User: The target is the terminase small subunit from a Rhodospirillaceae bacterium, possibly just one domain of it.

Target sequence: MPTKDELTADINAMAVEITEALTLLKNDEDVELVDIEPRVRAAMEAVGDLAPDDAVEMRPLLVSLLEKMEEFSLILQDKINEINTEEDNARKEESDENN

Starting minibinder: SEEIERLKERPKRLRRILLKIIELRLEIIAVLFKINFKRIKKKIEEEDDDEEDIYEEIEKEEENEEAEKKNEQLLKKLKRVIKQKKEVLRQEEQ

Folding the sequences together gives this model.
Amino acid sequence: MPTKDELTADINAMAVEITEALTLLKNDEDVELVDIEPRVRAAMEAVGDLAPDDAVEMRPLLVSLLEKMEEFSLILQDKINEINTEEDNARKEESDENN
Amino acid sequence: SEEIERLKERPKRLRRILLKIIELRLEIIAVLFKINFKRIKKKIEEEDDDEEDIYEEIEKEEENEEAEKKNEQLLKKLKRVIKQKKEVLRQEEQ
């Protein structure tokens, strides 16, 4: 069972990793989030087990992490849409040999 | 062509990452609801102390209520998005 201080450090580290991944995505670089899924789930379980006063103190950190994940999701969707458009244009150019 | 094949593969990987992030956002929202539940339950158990400070507490709760409404709306939206993206991923793997 992690302490409140350890949990805070874990959540902040995950927020940093998402921010770094966001930067890579914006620069059209390969993005990976290593082991982020089990880490977030373990952290959320630990927060859920905290005493009420401690859990309330964690709310701003959770909101901040959620906001970074929301931003990352939006940029991901934008990048996916961009790539789909590029694929459609490339396919059209290959089939359109008319001038 | 090789360029078209690369353009097809990258979006599939990005969609998988996106689905994972959206599922994790749901889990964070669920914990935020759990925290608010514990706080409300603690306040109900301490109702004997309602005196002159009730108005200050109401102001604080009004700010939290706006955040909870936003989170509830986000939760509903994310559940729809997850359902849609799981269907897309299932089709791509078939």
């Amino acid at each position: 069972m992690p302490t409140k201080d350890e949990l805070t450090a874990d959540i902040n580290a995950m927020a940093v990793e998402i921010t770094e991944a966001l930067t890579l995505l914006k620069n059209d670089e390969d993005v990976e989030l290593v082991d982020i899924e089990p880490r977030v789930r373990a952290a959320m379980e630990a927060v859920g087990d905290l005493a009420p006063d401690d859990a309330v103190e964690m709310r701003p950190l959770l909101v901040s992490l959620l906001e970074k994940m929301e931003e990352f999701s939006l940029i991901l969707q934008d990048k996916i849409n961009e790539i789909n458009t590029e694929e459609d244009n490339a396919r059209k150019e290959e089939s359109d040999e008319n001038n | 062509s090789e360029e078209i094949e690369r353009l097809k593969e990258r979006p599939k990987r990005l969609r998988r990452i996106l689905l994972k992030i959206i599922e994790l956002r749901l889990e964070i929202i669920a914990v935020l609801f759990k925290i608010n539940f514990k706080r409300i339950k603690k306040k109900i158990e301490e109702e004997d102390d309602d005196e002159e400070d009730i108005y200050e507490e109401i102001e604080k709760e009004e700010e939290n209520e706006e955040a909870e409404k936003k989170n509830e709306q986000l939760l509903k939206k994310l559940k729809r998005v997850i359902k849609q993206k799981k269907e897309v991923l299932r089709q791509e793997e078939q």

What is the site like?

Model: It is mostly helical, with a hydrophobic stretch including target Met44, Leu62, Leu66, Met69, Phe72 and Leu76, bordered by charged residues. The binder's first helix lies along it. All structures and mutation effects here are inferred by computation, not measured.

User: Call the best design so far the parent sequence. Binder Leu18 rests on target Ser73 and Leu76, and Ile29 on target Leu66. Would swapping in p.Leu18Phe and p.Ile29Trp be an upgrade?

Model: No, a predicted downgrade, so both are dropped. Phe18 keeps its partners, but Trp29 only grazes Leu66, and binder Leu7 loses its contacts. The added bulk may shift the helix, though neither mutation is tested alone.

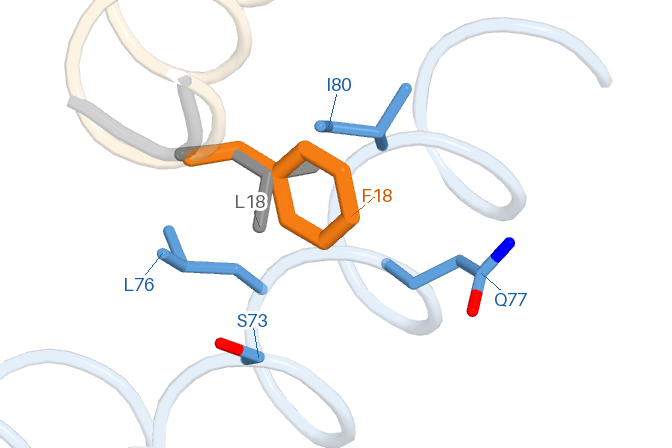
p.Leu18Phe beside target Ser73, Leu76, Gln77 and Ile80, with the old side chain gray, the new orange and the target blue. The close-ups each come from a single predicted structure, whose polar contacts are dashed; some don't hold up in repeat predictions, and the text doesn't count them.

User: Binder Pro11 touches target Ile83, while Lys42 touches target Pro52 and forms a salt bridge with Asp53. True or false: p.Pro11Ala with p.Lys42Gln changes binding very little.

Model: False; predicted binding improves, and this becomes the parent sequence. Ala11 still meets Ile83, and Gln42 keeps Pro52 without the bridge. Binder Arg10 gains a salt bridge to target Asp28, and Ile17 reaches target Val31. Proline strains helices, so its removal may help, but the mutations come together.

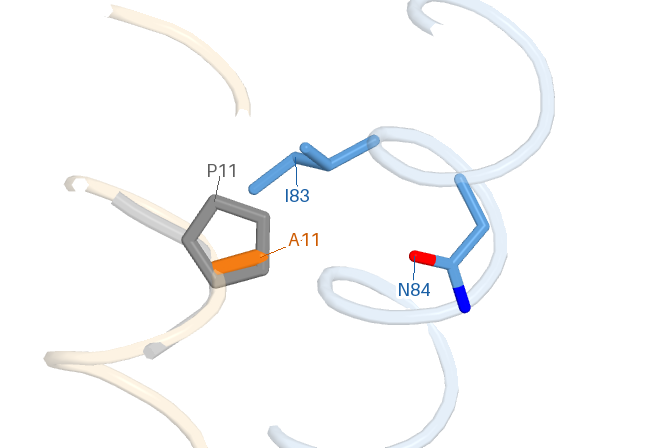
p.Pro11Ala beside target Ile83 and Asn84.

User: Binder Gln42 now lies against target Pro52. Evaluate the reversal, p.Gln42Lys.

Model: It probably matches the parent sequence, which stays in place, as after any tie. Lysine restores the Asp53 salt bridge without a predicted benefit. That points to Ala11 as the source of the earlier gain.

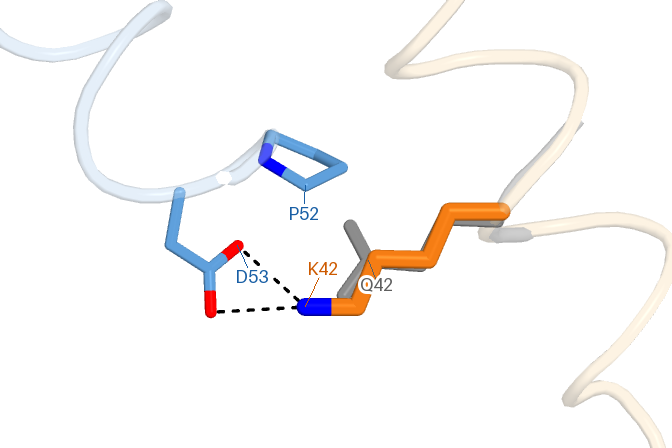
p.Gln42Lys beside target Pro52 and Asp53.

User: Binder Glu27 leans on target Arg41 and pairs with its charge. Assess whether p.Glu27Val damages binding.

Model: It doesn't; predicted binding is stable. Valine gives up Arg41 and touches target Met44 instead. The salt bridge may be dispensable, or the new hydrophobic contact may compensate.

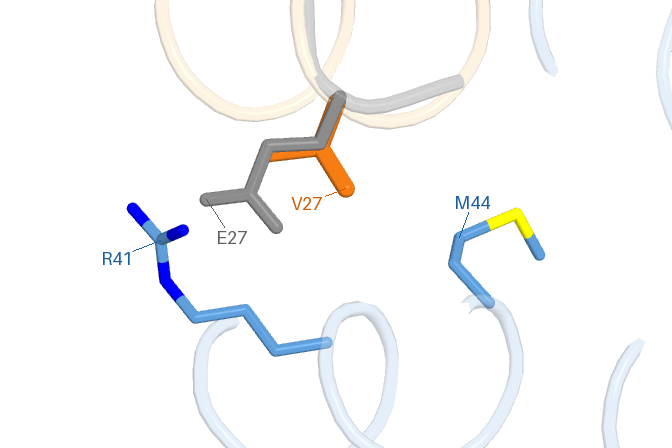
p.Glu27Val beside target Arg41 and Met44.

User: Binder Val31 sits against target Met44 and Val47. Following p.Val31Thr, how does the design compare?

Model: It is predicted to bind comparably. Threonine keeps both partners and adds target Leu62. Its branched shape resembles valine's, which may explain why a hydroxyl is tolerated here.

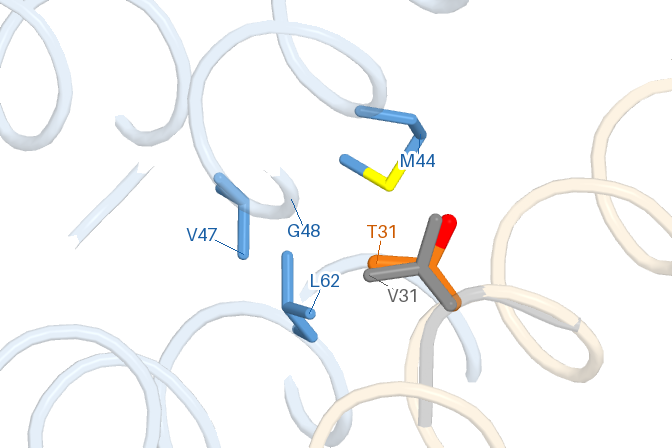
p.Val31Thr among target Met44, Val47, Gly48 and Leu62.

User: Binder Ser1 hydrogen-bonds to target Glu94, while Arg15 touches target Ile80 and hydrogen-bonds to Asn84. Where does a design with p.Ser1Arg and p.Arg15Lys stand?

Model: Behind the parent sequence in predicted binding, so it is discarded. Arg1 hardly reaches Glu94, and Lys15 keeps only Ile80. Losing either hydrogen bond could be responsible.

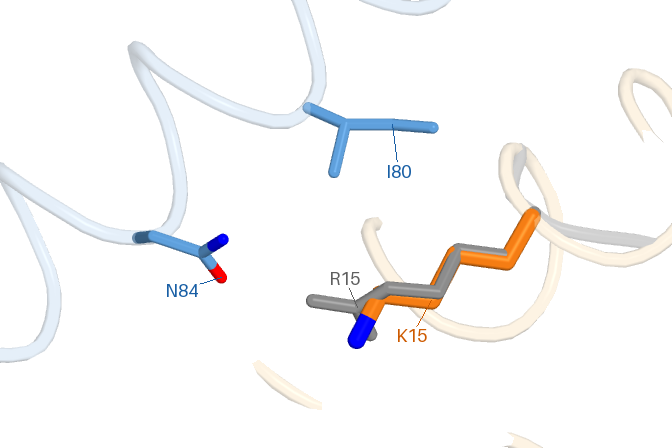
p.Arg15Lys beside target Ile80 and Asn84.

User: Binder Ile17 contacts target Val31, Phe72 and Leu76. Suppose it undergoes p.Ile17Leu. Is that an upgrade?

Model: No, the prediction is more of a wash. Leucine loses target Val31 but holds Phe72 and Leu76, while binder Leu24 picks up target Ile36. Either branching pattern seems to cover this hydrophobic patch.

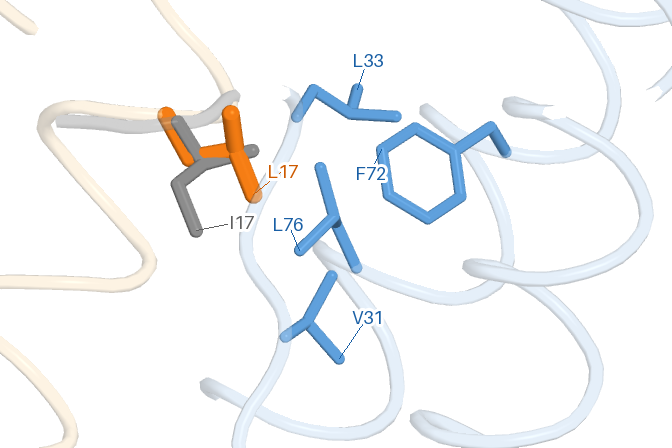
p.Ile17Leu among target Val31, Leu33, Phe72 and Leu76.

User: Binder Ile22 just brushes target Ser73. True or false: p.Ile22Thr changes binding very little.

Model: True, as modelled. Threonine makes no lasting target contact. With a few small shifts elsewhere and little to lose here, this position looks peripheral.

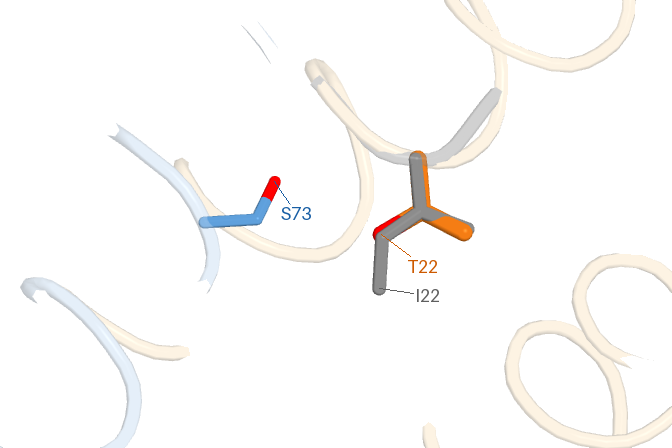
p.Ile22Thr near target Ser73.

User: Binder Glu27 pairs with target Arg41, and Gln42 touches target Pro52. Evaluate p.Glu27Asp with p.Gln42Arg.

Model: The design probably matches the parent sequence. The shorter Asp27 keeps the salt bridge but no longer packs against Arg41, and Arg42 trades Pro52 for a bridge to target Asp53. Water competes for exposed charges, which may explain why these pairings matter little.

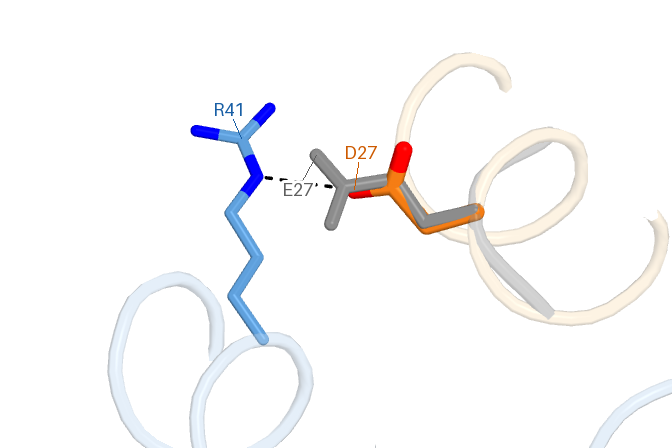
p.Glu27Asp beside target Arg41.

User: Binder Ile28 nestles among target Met44, Leu62, Leu65, Leu66 and Met69, and Leu32 against target Arg59, Leu62 and Val63. Assess whether p.Ile28Leu with p.Leu32His damages binding.

Model: It does; predicted binding suffers, and neither is kept. Leu28 loses Leu62, and His32 retains only Arg59. A polar ring probably suits this greasy surface poorly, although the altered shape at position 28 could also contribute.

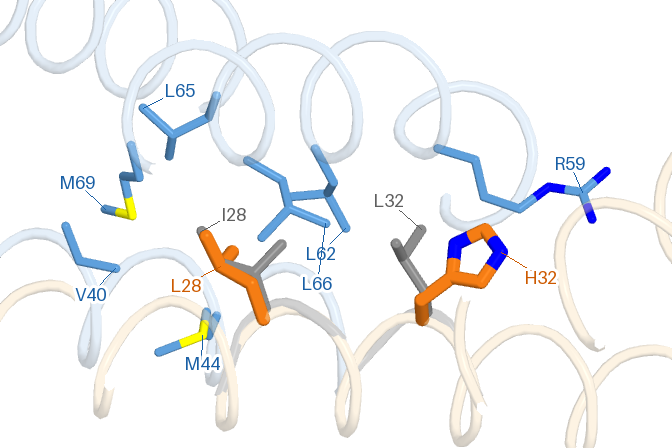
p.Ile28Leu and p.Leu32His with target Val40, Met44, Arg59, Leu62, Leu65, Leu66 and Met69.

User: Binder Leu7 lies on target Ile83, Glu86 and Glu87. After p.Leu7Tyr, how does binding compare?

Model: It is expected to be comparable. Tyrosine keeps all three and extends to target Ala90. There seems to be room for a ring, but no reward for it.

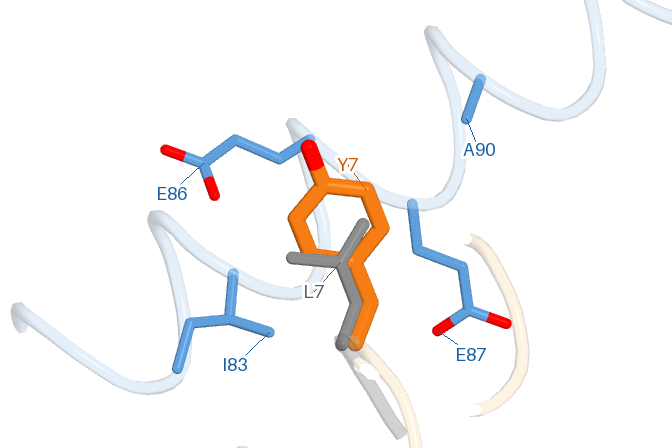
p.Leu7Tyr beside target Ile83, Glu86, Glu87 and Ala90.

User: Binder Ile21 meets target Met69 and Phe72. Where does p.Ile21Val stand?

Model: Level with the parent sequence in the prediction. Valine reaches both residues despite being one carbon smaller, so the essential packing apparently survives.

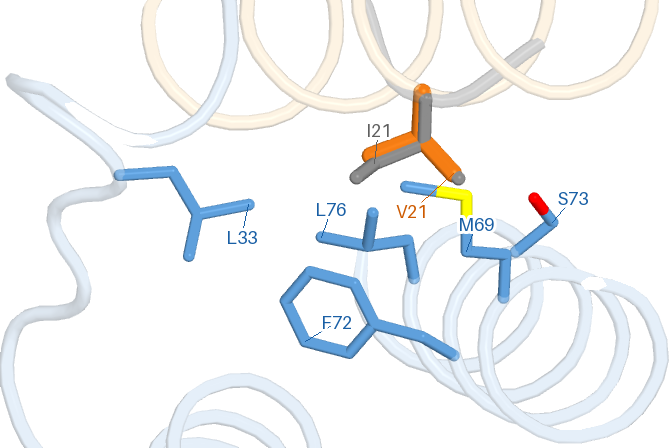
p.Ile21Val among target Leu33, Met69, Phe72, Ser73 and Leu76.

User: Binder Ile4 touches target Ala90 and Arg91, while Arg10 touches target Ile83 and forms a salt bridge with Asp28. Would p.Ile4Ser with p.Arg10Lys be an upgrade?

Model: No, the computed result is a wash. Ser4 exchanges its packing for a hydrogen bond to target Glu87, and Lys10 keeps only Ile83. Binder Lys8 also moves away from the like charge of target Arg91, so gains and losses may cancel.

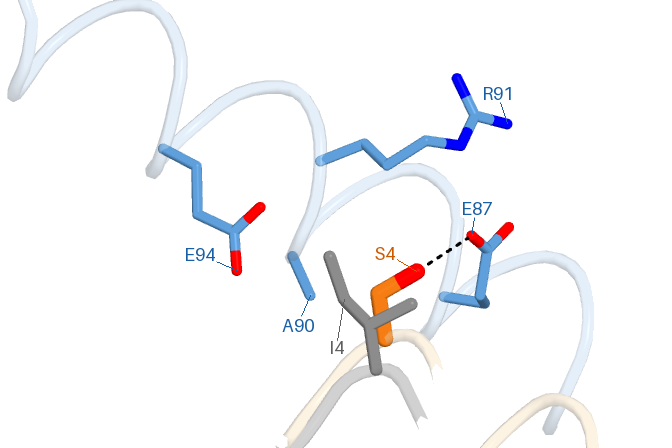
p.Ile4Ser near target Glu87, Ala90, Arg91 and Glu94.

User: Binder Ser1 hydrogen-bonds to target Glu94, with Ile4 on target Ala90 and Arg91. True or false: p.Ser1Val with p.Ile4Met changes binding very little.

Model: False; predicted binding deteriorates, so the parent sequence stays. Val1 has no stable contact, Met4 lies on target Glu87 and Arg91, and binder Lys38 loses a hydrogen bond to target Leu50's backbone. Both designs replacing Ser1 lose the Glu94 bond and fare worse, which suggests it matters, though each carries a second mutation.

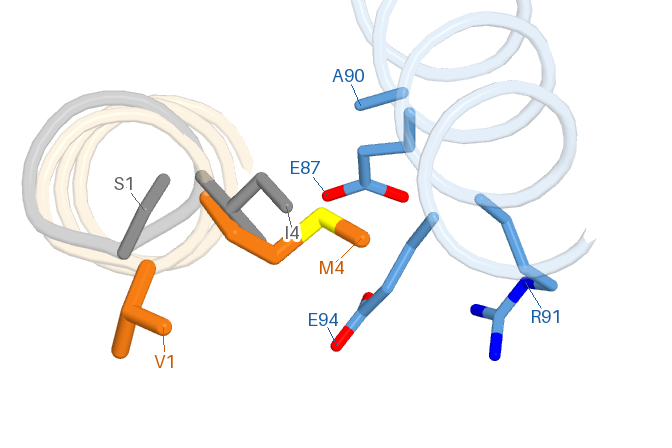
p.Ser1Val and p.Ile4Met near target Glu87, Ala90, Arg91 and Glu94.

User: Binder Ile17 touches target Val31, Phe72 and Leu76. Binder Lys38 rests on target Pro52 and hydrogen-bonds to the backbone of Gly48 and Leu50. Evaluate p.Ile17Val with p.Lys38Arg.

Model: This probably performs like the parent sequence. Both replacements keep all those contacts, plausibly because valine remains hydrophobic and arginine, like lysine, can donate hydrogen bonds to backbone oxygens.

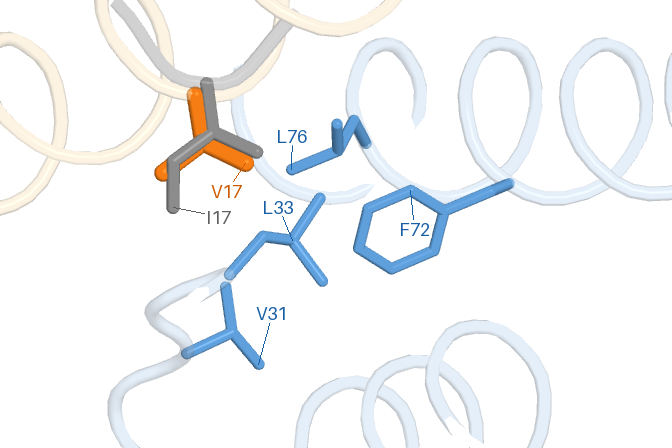
p.Ile17Val among target Val31, Leu33, Phe72 and Leu76.

User: Binder Arg10 bridges to target Asp28 and leans on Ile83. Assess whether p.Arg10His damages binding.

Model: It doesn't; modelled binding holds steady. Histidine keeps Ile83 and loses the salt bridge, as lysine does, so the Asp28 pairing appears optional.

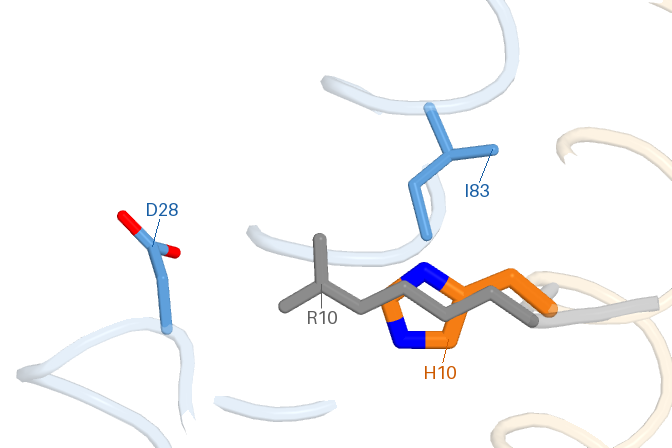
p.Arg10His with target Asp28 and Ile83.

User: Gln84, on the binder's second helix, has no consistent target contact. Following p.Gln84Leu, how does the design compare?

Model: It is predicted to bind better and becomes the parent sequence. Leu84 only skims target Ser73 and Gln77, which hardly explains the gain. However, binder Lys77 now packs against target Leu66 and forms a salt bridge with Glu67, so leucine may help seat the second helix. The gain comes despite binder Lys70 approaching the like-charged target Arg59, and binder Arg15 losing its bond to target Asn84.

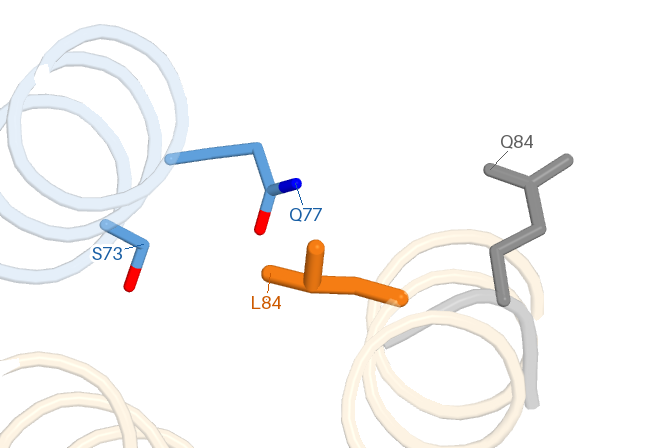
p.Gln84Leu near target Ser73 and Gln77, with the old binder laid onto the new pose.

User: Binder Leu7 still contacts target Ile83, Glu86 and Glu87. Where does p.Leu7Phe stand?

Model: Level with the new parent sequence, by prediction. Like tyrosine, phenylalanine adds target Ala90, while binder Arg10 switches its salt bridge from target Asp28 to Glu86. Leucine seems to cover enough of this surface already.

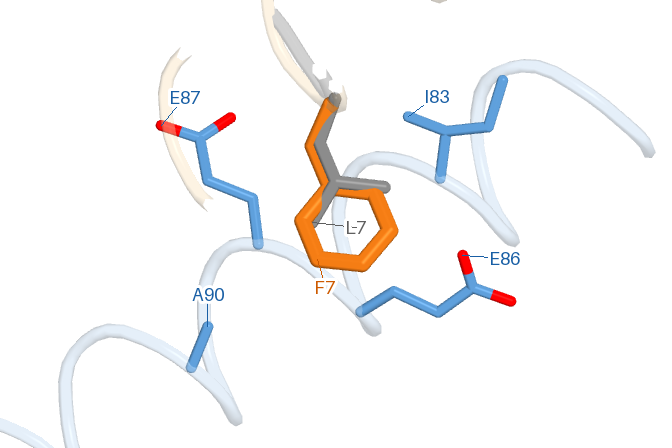
p.Leu7Phe beside target Ile83, Glu86, Glu87 and Ala90.

User: Binder Arg13 has no regular target partner, and Ile29 touches target Leu66. Would p.Arg13Lys with p.Ile29Val be an upgrade?

Model: No, a predicted wash. Lys13 merely grazes target Asp30, and Val29 keeps Leu66. A compact branched side chain appears sufficient at position 29.

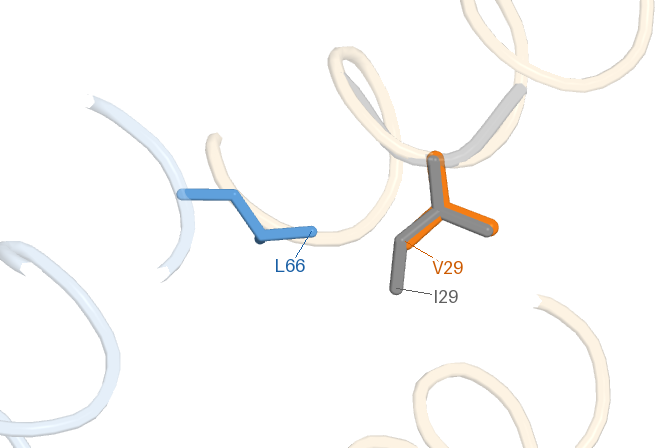
p.Ile29Val beside target Leu66.

User: Which design is best overall?

Model: The one carrying p.Pro11Ala, p.Lys42Gln and p.Gln84Leu. It is predicted to bind far better than the start, with a confidently modelled interface.

Final sequence: SEEIERLKERAKRLRRILLKIIELRLEIIAVLFKINFKRIKQKIEEEDDDEEDIYEEIEKEEENEEAEKKNEQLLKKLKRVIKLKKEVLRQEEQ

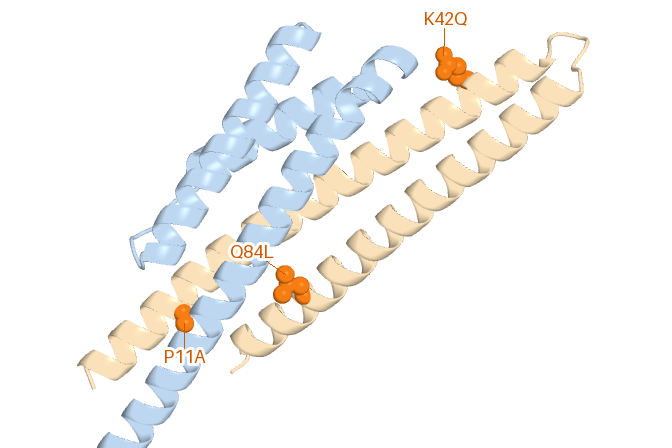
The final complex, with the target pale blue, the binder pale orange and side chains that differ from the start as orange spheres.

User: What does this target want from a binder?

Model: The predictions favor an unbroken helix with a stripe of aliphatic side chains. Binder Leu14, Ile17, Leu18 and Ile21 cover the region around target Phe72 and Leu76. Binder Leu24, Ile28, Val31, Leu32 and Ile35 continue across target Met69, Met44, Leu62 and Val47. Valine is tolerated at binder positions 17, 21 and 29, threonine at 31, and aromatic rings at 7.

They also favor alanine over proline at binder position 11, and leucine at 84, with binder Lys77 reaching target Glu67. At the ends of the site, they support keeping binder Ser1 for target Glu94, and lysine or arginine at 38 for the target backbone. Salt bridges from binder positions 10, 27 and 42 appear optional.

The changes to avoid, judging only from paired mutations, are large rings at binder positions 18 and 29, loss of Ser1, and anything at 28 and 32 that gives up contact with target Leu62.